Nanobody variants against an auxin-binding protein from Pseudomonadota

Target sequence: MNSENMTVDVSPEQKSTWGNFVVRLDHGTDTLPLNKMHKCTIEIVDKEGNPVDGAMIMVDGGMPAHGHGLPTVPKVTKNLGSGKYLVEGIKFSMPGMWQLTFHIHVNDEKDVVIFNFKV

Starting nanobody, numbered sequentially along the chain like the target: QVQLVESGGGLVQAGGTLKLSCAASGSIEGIYEMAWYRQAPGKQRELVASILQYGSTFYADSVKGRFTISKDNAENTLYLRMNSLKPEDTAVYYCKAEAILRRIVYSYWGQGTQVTVSS

Modelled complex:
Amino acid sequence: MNSENMTVDVSPEQKSTWGNFVVRLDHGTDTLPLNKMHKCTIEIVDKEGNPVDGAMIMVDGGMPAHGHGLPTVPKVTKNLGSGKYLVEGIKFSMPGMWQLTFHIHVNDEKDVVIFNFKV
Amino acid sequence: QVQLVESGGGLVQAGGTLKLSCAASGSIEGIYEMAWYRQAPGKQRELVASILQYGSTFYADSVKGRFTISKDNAENTLYLRMNSLKPEDTAVYYCKAEAILRRIVYSYWGQGTQVTVSS
């Protein structure tokens, strides 16, 4: 939970919008690179904490304040097993607040999770 | 409430081009995905293409390379440019919008526009 002021929630762990999943995102570094291609890992677990394998995941992202997308086409490139997926092609091209959204499809279920980044 | 009105369908010979439009109006805040679906006689409705909040696009394999989805945010209009049309593209094409407001997902459908591709 963010503070009661204008703080944006930048937690690397987020509950999906319909509540079907909890997703953790790991960049592998403490500092997000500005204007540099990078990747991350996401881990998807269900309500019971079981890893979610076999998800089809669509990646979207952009700057909410500017209404434009990423300069790249990020996507899941590898299923790492145990609910983990490699996401490549991420580039935050300017300073500011960015979002990545993951549209998760599993067994005819659809959900969305949103991550915020201060770059 | 979101209202979706499709246009641009018609009869075209194989190899031809059509551009479908879907005008969105009403309470369009919170739309995170717009898509084109199609339904041929005797078949299930299928996804053709989608465009996400920040511009990421996805295509069914059967249309990849031939169809282009786009949107005009100023006019709140979704487009589908269809090149190299084949008889198997004959179907009613439907516009779909999905919105999320306060963690509730809303789906809206247009009434459809007929596309007929002759040999």

Every structure and outcome here reflects how a computer model sees the interface, and none is a laboratory measurement.

1. What happens when the starting nanobody receives p.Glu33Tyr + p.Tyr54Met, in CDR1 and CDR2? Result: Predicted affinity is far lower. In the starting design, Glu33 forms a salt bridge with target Lys110. Tyr54 lies against target Asp60, Gly61, Gly62, Pro64 and Gly69, and hydrogen-bonds to Gln99 and, through the backbone, to Asp60. The variant cannot be placed reliably on the target. Losing either the charge or the phenol ring could be responsible, and neither change is kept.

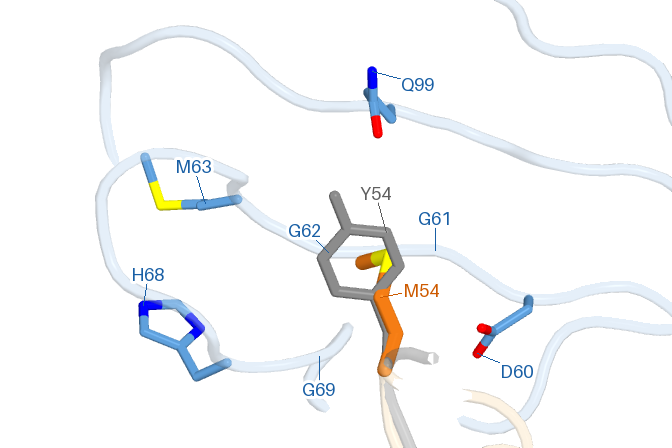
The p.Tyr54Met change, laid onto the earlier pose near target Asp60, Gly61, Gly62 and Gln99, with the old side chain gray, the new one orange and target residues blue. These views use one predicted model apiece and draw its polar contacts as dashes; only those that persist from model to model count as bonds in the text.

2. How does p.Phe58Ile, in CDR2, compare with the starting design? Result: The change is computed to be unfavorable. Phe58 rests against target Met58, whereas the isoleucine variant has no dependable pose. Methionine often pairs well with aromatic rings, and a smaller, branched side chain may be a poor substitute despite being hydrophobic too. Phe58 stays.

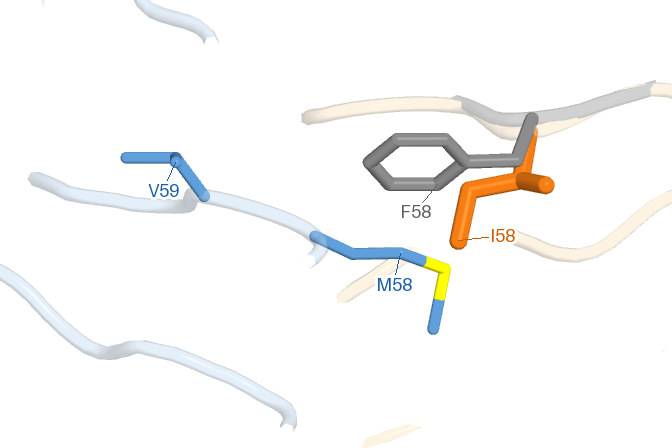
The p.Phe58Ile change, laid onto the earlier pose beside target Met58 and Val59.

3. What does p.Tyr32Gln do in CDR1? Result: Predicted affinity is far higher. Tyr32 presses against target His103 and Val112, while Gln32 only grazes Thr101, His103 and Ile114. The contacts alone do not explain the gain, although a slimmer, flexible side chain might let the neighboring loops settle more comfortably. This variant becomes the best design so far.

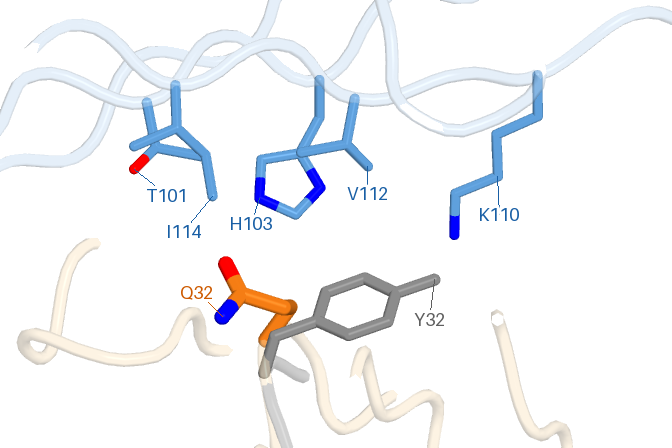
The p.Tyr32Gln change among target Thr101, His103, Val112 and Ile114.

4. With Gln32 in place, what is the effect of p.Phe58Gly? Result: Predicted affinity is lower. The ring's packing against target Met58 gives way to faint contact with Met56 and Met58. Elsewhere, binder Glu33 gains a hydrogen bond to target His105, and binder Leu47 meets Met56 and His105. However, binder Tyr54 loses Gly62 and its hydrogen bond to Gln99, and binder Ser56 loses its backbone bond to Asp60. The ring may therefore help seat the whole of CDR2, and it is retained.

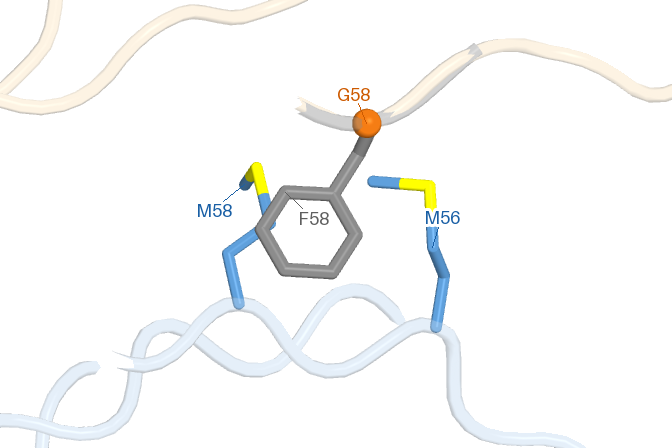
The p.Phe58Gly change near target Met56 and Met58, with the old binder laid onto the new pose.

5. How does p.Tyr54Trp fare in CDR2? Result: It is computed to be unfavorable. Tryptophan keeps the backbone hydrogen bond to target Asp60 and the packing on Asp60, Gly61, Gly62 and Gly69. It also reaches Pro64, Gly67 and His68, while binder Leu52 picks up target Met58. The hydrogen bond from tyrosine to target Gln99 disappears, however, which suggests that this bond or the fit of the smaller ring matters more than extra coverage. Tyr54 remains.

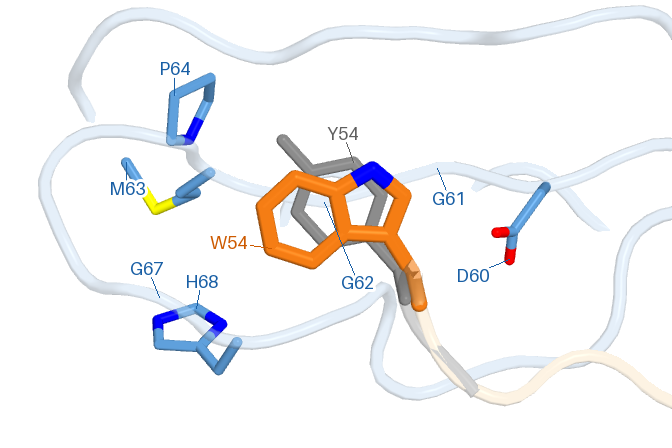
The p.Tyr54Trp change beside target Asp60, Gly62, Pro64, Gly67 and His68.

6. What comes of the adjacent CDR2 changes p.Tyr54Ser + p.Gly55Phe? Result: Predicted affinity falls far below that of the best design so far, and no trustworthy pose emerges. Serine has a hydroxyl but probably cannot reach target Gln99 or cover the glycine-rich surface as tyrosine does. Binder Gly55 only brushes target Asp60, yet phenylalanine could crowd the loop or restrict its backbone. The two effects cannot be separated, and both changes are dropped.

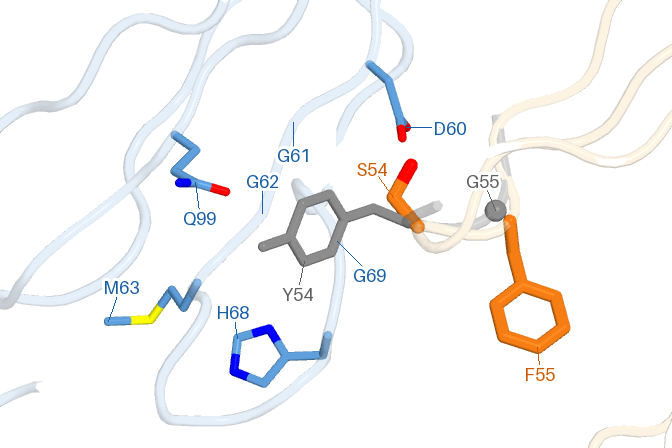
The p.Tyr54Ser + p.Gly55Phe changes, laid onto the earlier pose near target Asp60, Gly61, Gly62 and Gln99.

7. What is the outcome of p.Leu52Phe, also in CDR2? Result: The change is computed to be favorable. Leu52 lies against target Asp60 and His103; phenylalanine keeps both and extends to Met58. Binder Tyr54 also gains contact with target Pro64. A broad, nonpolar ring seems to fill the space over these strand residues better than leucine. Phe52 joins Gln32 in the best design so far.

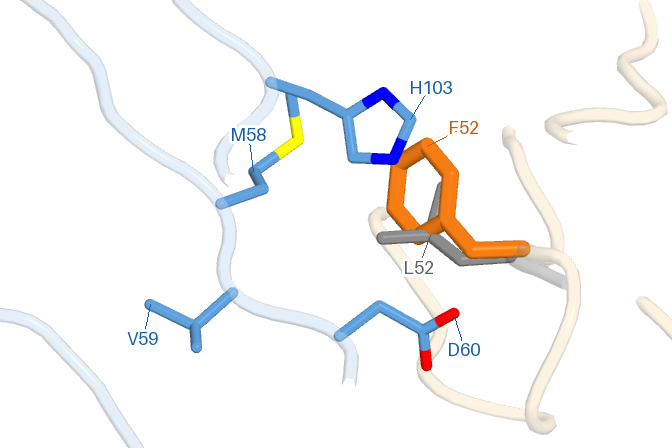
The p.Leu52Phe change with target Met58, Asp60 and His103.

8. On this background, what does p.Tyr54Leu do? Result: Predicted affinity is far lower. Tyr54 here spans target Asp60 through Pro64 as well as Gly69, and hydrogen-bonds to Asp60 and Gln99. With leucine, the model finds no convincing arrangement. Glycines leave their backbone exposed for a flat ring to lie on, and leucine offers neither that face nor a hydroxyl, which probably explains the loss. The change is discarded.

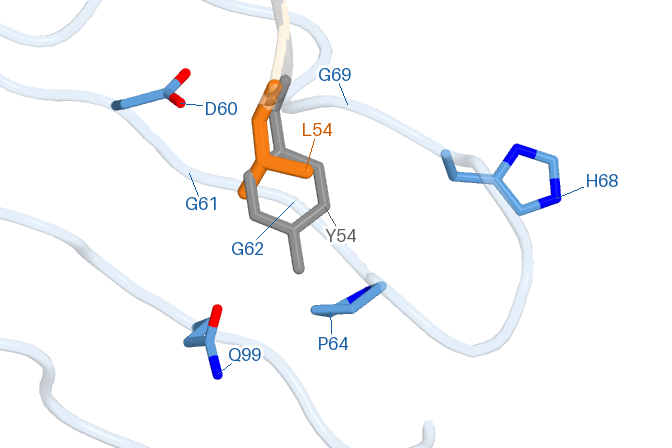
The p.Tyr54Leu change near target Asp60, Gly61, Gly62, Pro64 and Gln99.

9. How does the design respond to p.Phe52Ser? Result: This is computed to be strongly unfavorable. Phe52 covers target Met58, Asp60 and His103, but the serine variant's position on the target is uncertain. A short polar side chain would likely leave a gap where leucine and phenylalanine both supply nonpolar bulk. Phe52 is kept.

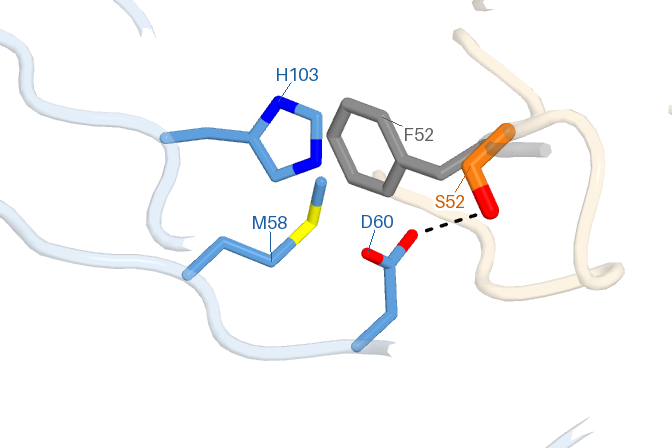
The p.Phe52Ser change beside target Met58, Asp60 and His103.

10. What does p.Glu33Tyr do on its own? Result: Predicted affinity drops sharply. The salt bridge to target Lys110 becomes a hydrogen bond from a neutral side chain. Binder Lys96 now sits close to Lys110, pairing like charges, and binder Phe58 loses its contact with target Met56. Glutamate thus appears to balance the positive charge in this area as tyrosine cannot. Glu33 stays.

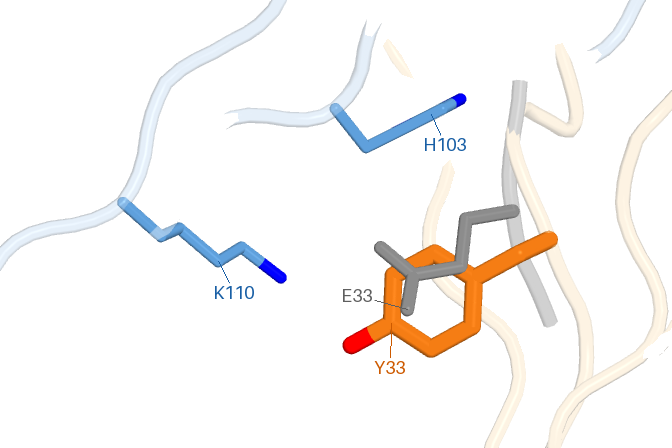
The p.Glu33Tyr change next to target His103 and Lys110.

11. What follows from p.Phe52Glu + p.Gly55Tyr in CDR2? Result: The pair is computed to be highly unfavorable, with no reliable pose. Glutamate would replace the ring on target Met58, Asp60 and His103 with a negative charge that Asp60 may repel. Tyrosine adds bulk where binder Gly55 only skims Asp60. Either could disturb the loop, and neither is carried forward.

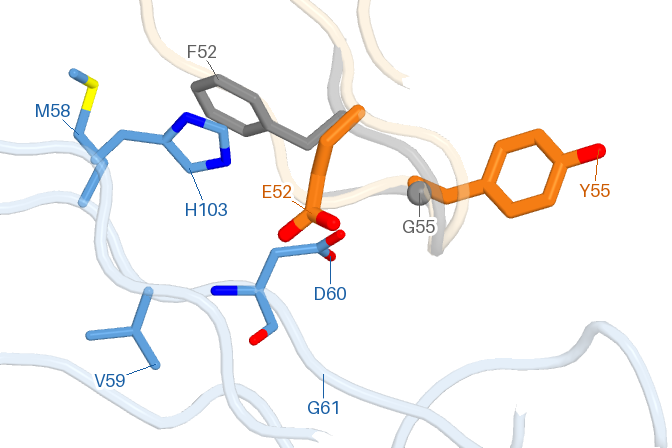
The p.Phe52Glu + p.Gly55Tyr changes, laid onto the earlier pose near target Met58, Asp60 and His103.

12. How does p.Phe52His compare with the best design so far? Result: Predicted affinity is much lower. The packing of Phe52 on target Met58, Asp60 and His103 has no dependable counterpart in the variant, whose placement is unresolved. Histidine is aromatic but smaller and more polar. Since leucine is tolerated here, hydrophobic bulk seems more important than a ring as such. Phe52 is retained.

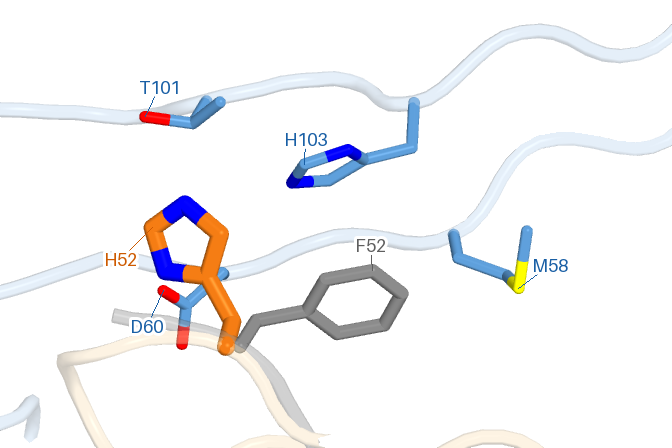
The p.Phe52His change, laid onto the earlier pose near target Met58, Asp60, Thr101 and His103.

13. What is the effect of p.Phe58Met + p.Ile100Leu, in CDR2 and CDR3? Result: Together they are computed to be strongly unfavorable. Phe58 contacts target Met56 and Met58, while methionine holds only Met58. Ile100 contacts target Thr17 and Val112, while leucine holds only Thr17. Binder Lys96 also comes near the like-charged target Lys110. Losing the ring fits the earlier results at position 58, but this variant cannot apportion the cost. Both changes are set aside.

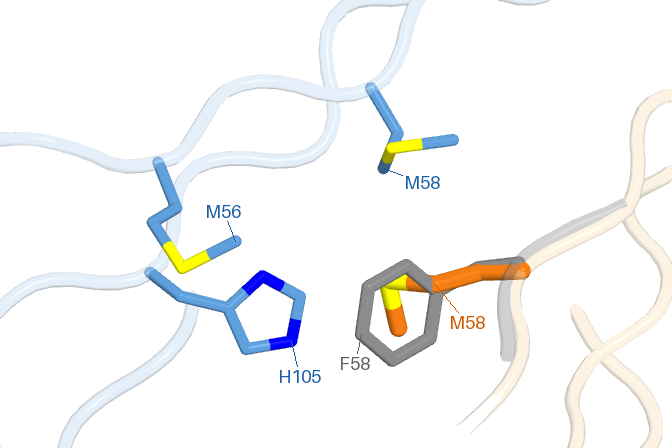
The p.Phe58Met change with target Met56, Met58 and His105.

14. What happens with p.Ile100Ala alone? Result: Predicted affinity is lower. Isoleucine reaches target Thr17 and Val112, whereas alanine makes no consistent contact with the target. Binder Lys96 again approaches target Lys110. A methyl group is probably too short to bridge from CDR3 to this surface, so Ile100 stays.

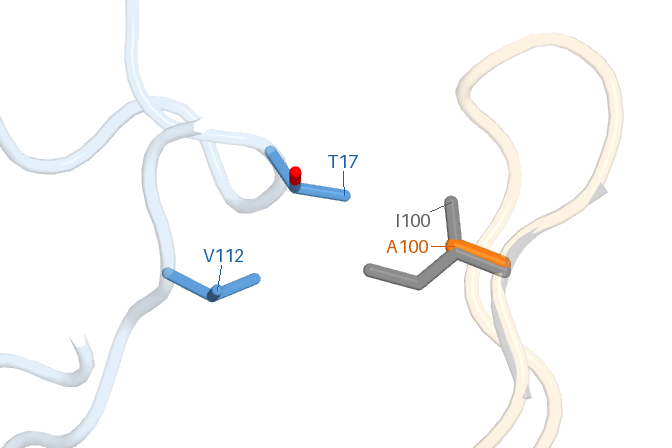
The p.Ile100Ala change near target Thr17 and Val112.

15. How does p.Tyr54Gly fare? Result: Predicted affinity is far lower, and the complex cannot be modelled with confidence. Glycine removes the ring that covers target Asp60 through Pro64 and Gly69, along with the hydroxyl available to Gln99. A backbone bond to Asp60 remains chemically possible, but apparently is not enough to hold the loop. Tyr54 is kept.

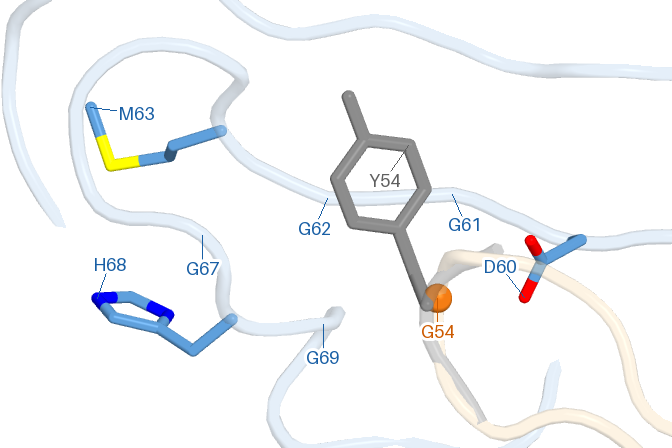
The p.Tyr54Gly change, laid onto the earlier pose near target Asp60, Gly61, Gly62 and Gly69.

16. What do the CDR3 changes p.Ile100Leu + p.Val105Gln bring? Result: The pair is computed to be favorable. Leu100 keeps target Thr17 but gives up Val112. Val105 contacts only target Trp18, whereas Gln105 lies against both Thr17 and Trp18 and hydrogen-bonds to Thr17. Binder Glu98 gains packing on target Lys110, while binder Ser56 loses a hydrogen bond to the backbone of target Val59. Glutamine's length and amide plausibly suit this target loop, but neither change is tested alone. Both enter the best design so far.

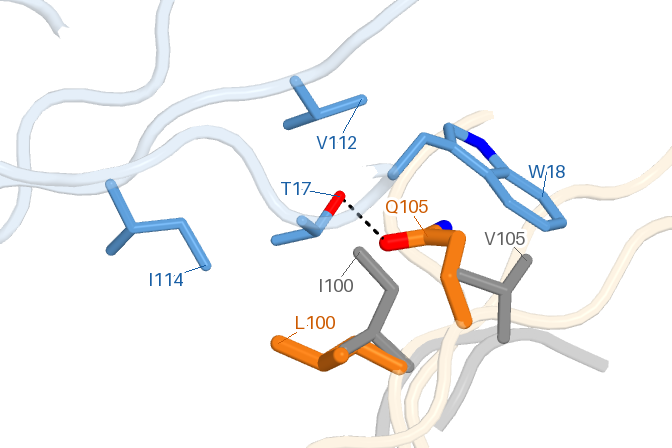
The p.Ile100Leu + p.Val105Gln changes near target Thr17, Trp18 and Val112.

17. What results from p.Tyr54Gly + p.Gln105Val, in CDR2 and CDR3? Result: Predicted affinity is far lower, and no credible pose is found. The variant removes the ring lying along target Asp60 through Pro64 and the side chains that hydrogen-bond to target Gln99 and Thr17. Glycine at position 54 is already very costly alone in variant 15, so this says little about the return to valine. Neither change is kept.

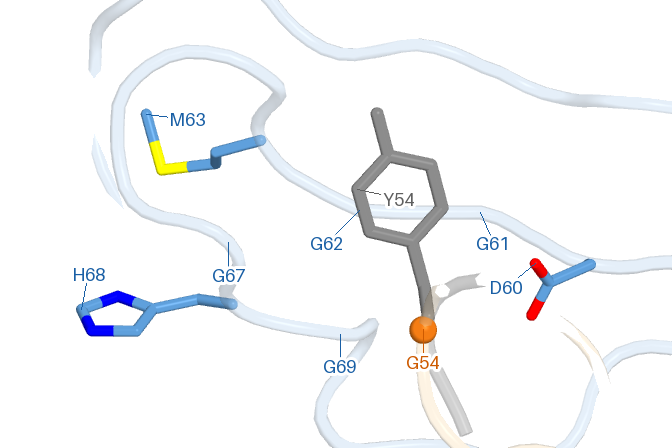
The p.Tyr54Gly change, laid onto the earlier pose beside target Asp60, Gly61, Gly62 and Met63.

The best design overall is variant 16, carrying p.Tyr32Gln + p.Leu52Phe + p.Ile100Leu + p.Val105Gln. Its predicted affinity is far higher than that of the starting nanobody, and its interface is modelled with confidence.

Final sequence: QVQLVESGGGLVQAGGTLKLSCAASGSIEGIQEMAWYRQAPGKQRELVASIFQYGSTFYADSVKGRFTISKDNAENTLYLRMNSLKPEDTAVYYCKAEALLRRIQYSYWGQGTQVTVSS

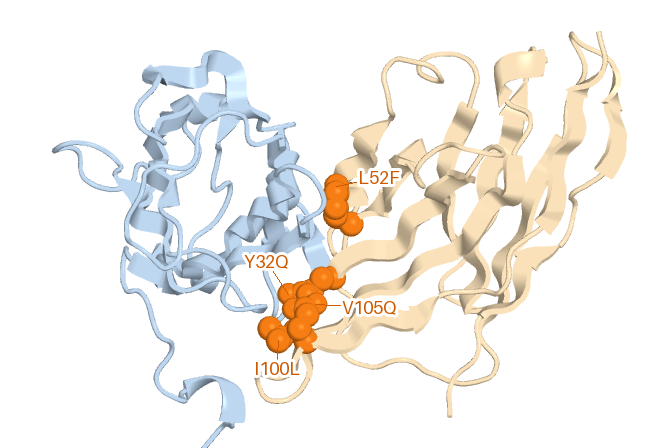
The whole final complex, with the target pale blue, the binder pale orange and the side chains that differ from the start as orange spheres.

What does this target want from a binder? The predictions favor an interface built around CDR2. Binder position 54 does best with tyrosine, which lies along target Asp60 through Pro64 and hydrogen-bonds to Gln99. Position 52 suits a large nonpolar side chain, with phenylalanine ahead of leucine, over target Met58, Asp60 and His103. Position 58 favors phenylalanine against target Met56 and Met58. Binder Gln53 and Ser56 add hydrogen bonds to Asp60, although neither is varied.

Outside CDR2, the predictions favor glutamate at binder position 33, which joins the untested Glu98 in forming salt bridges with target Lys110, and glutamine over tyrosine at position 32. Position 100 appears to need enough hydrophobic length to reach target Thr17. Gln105, against target Thr17 and Trp18, is favored together with Leu100.

The predictions argue against small or polar residues at binder position 52, replacing the rings at 54 or 58, shortening position 100 to alanine, and giving up the charge at 33. Bulky residues at 55 appear only in unfavorable pairs, so their own cost is unknown. More contact is not always better in these models: Trp54 covers more of the target and is unfavorable, while Gln32 touches it only lightly and gives the largest predicted gain.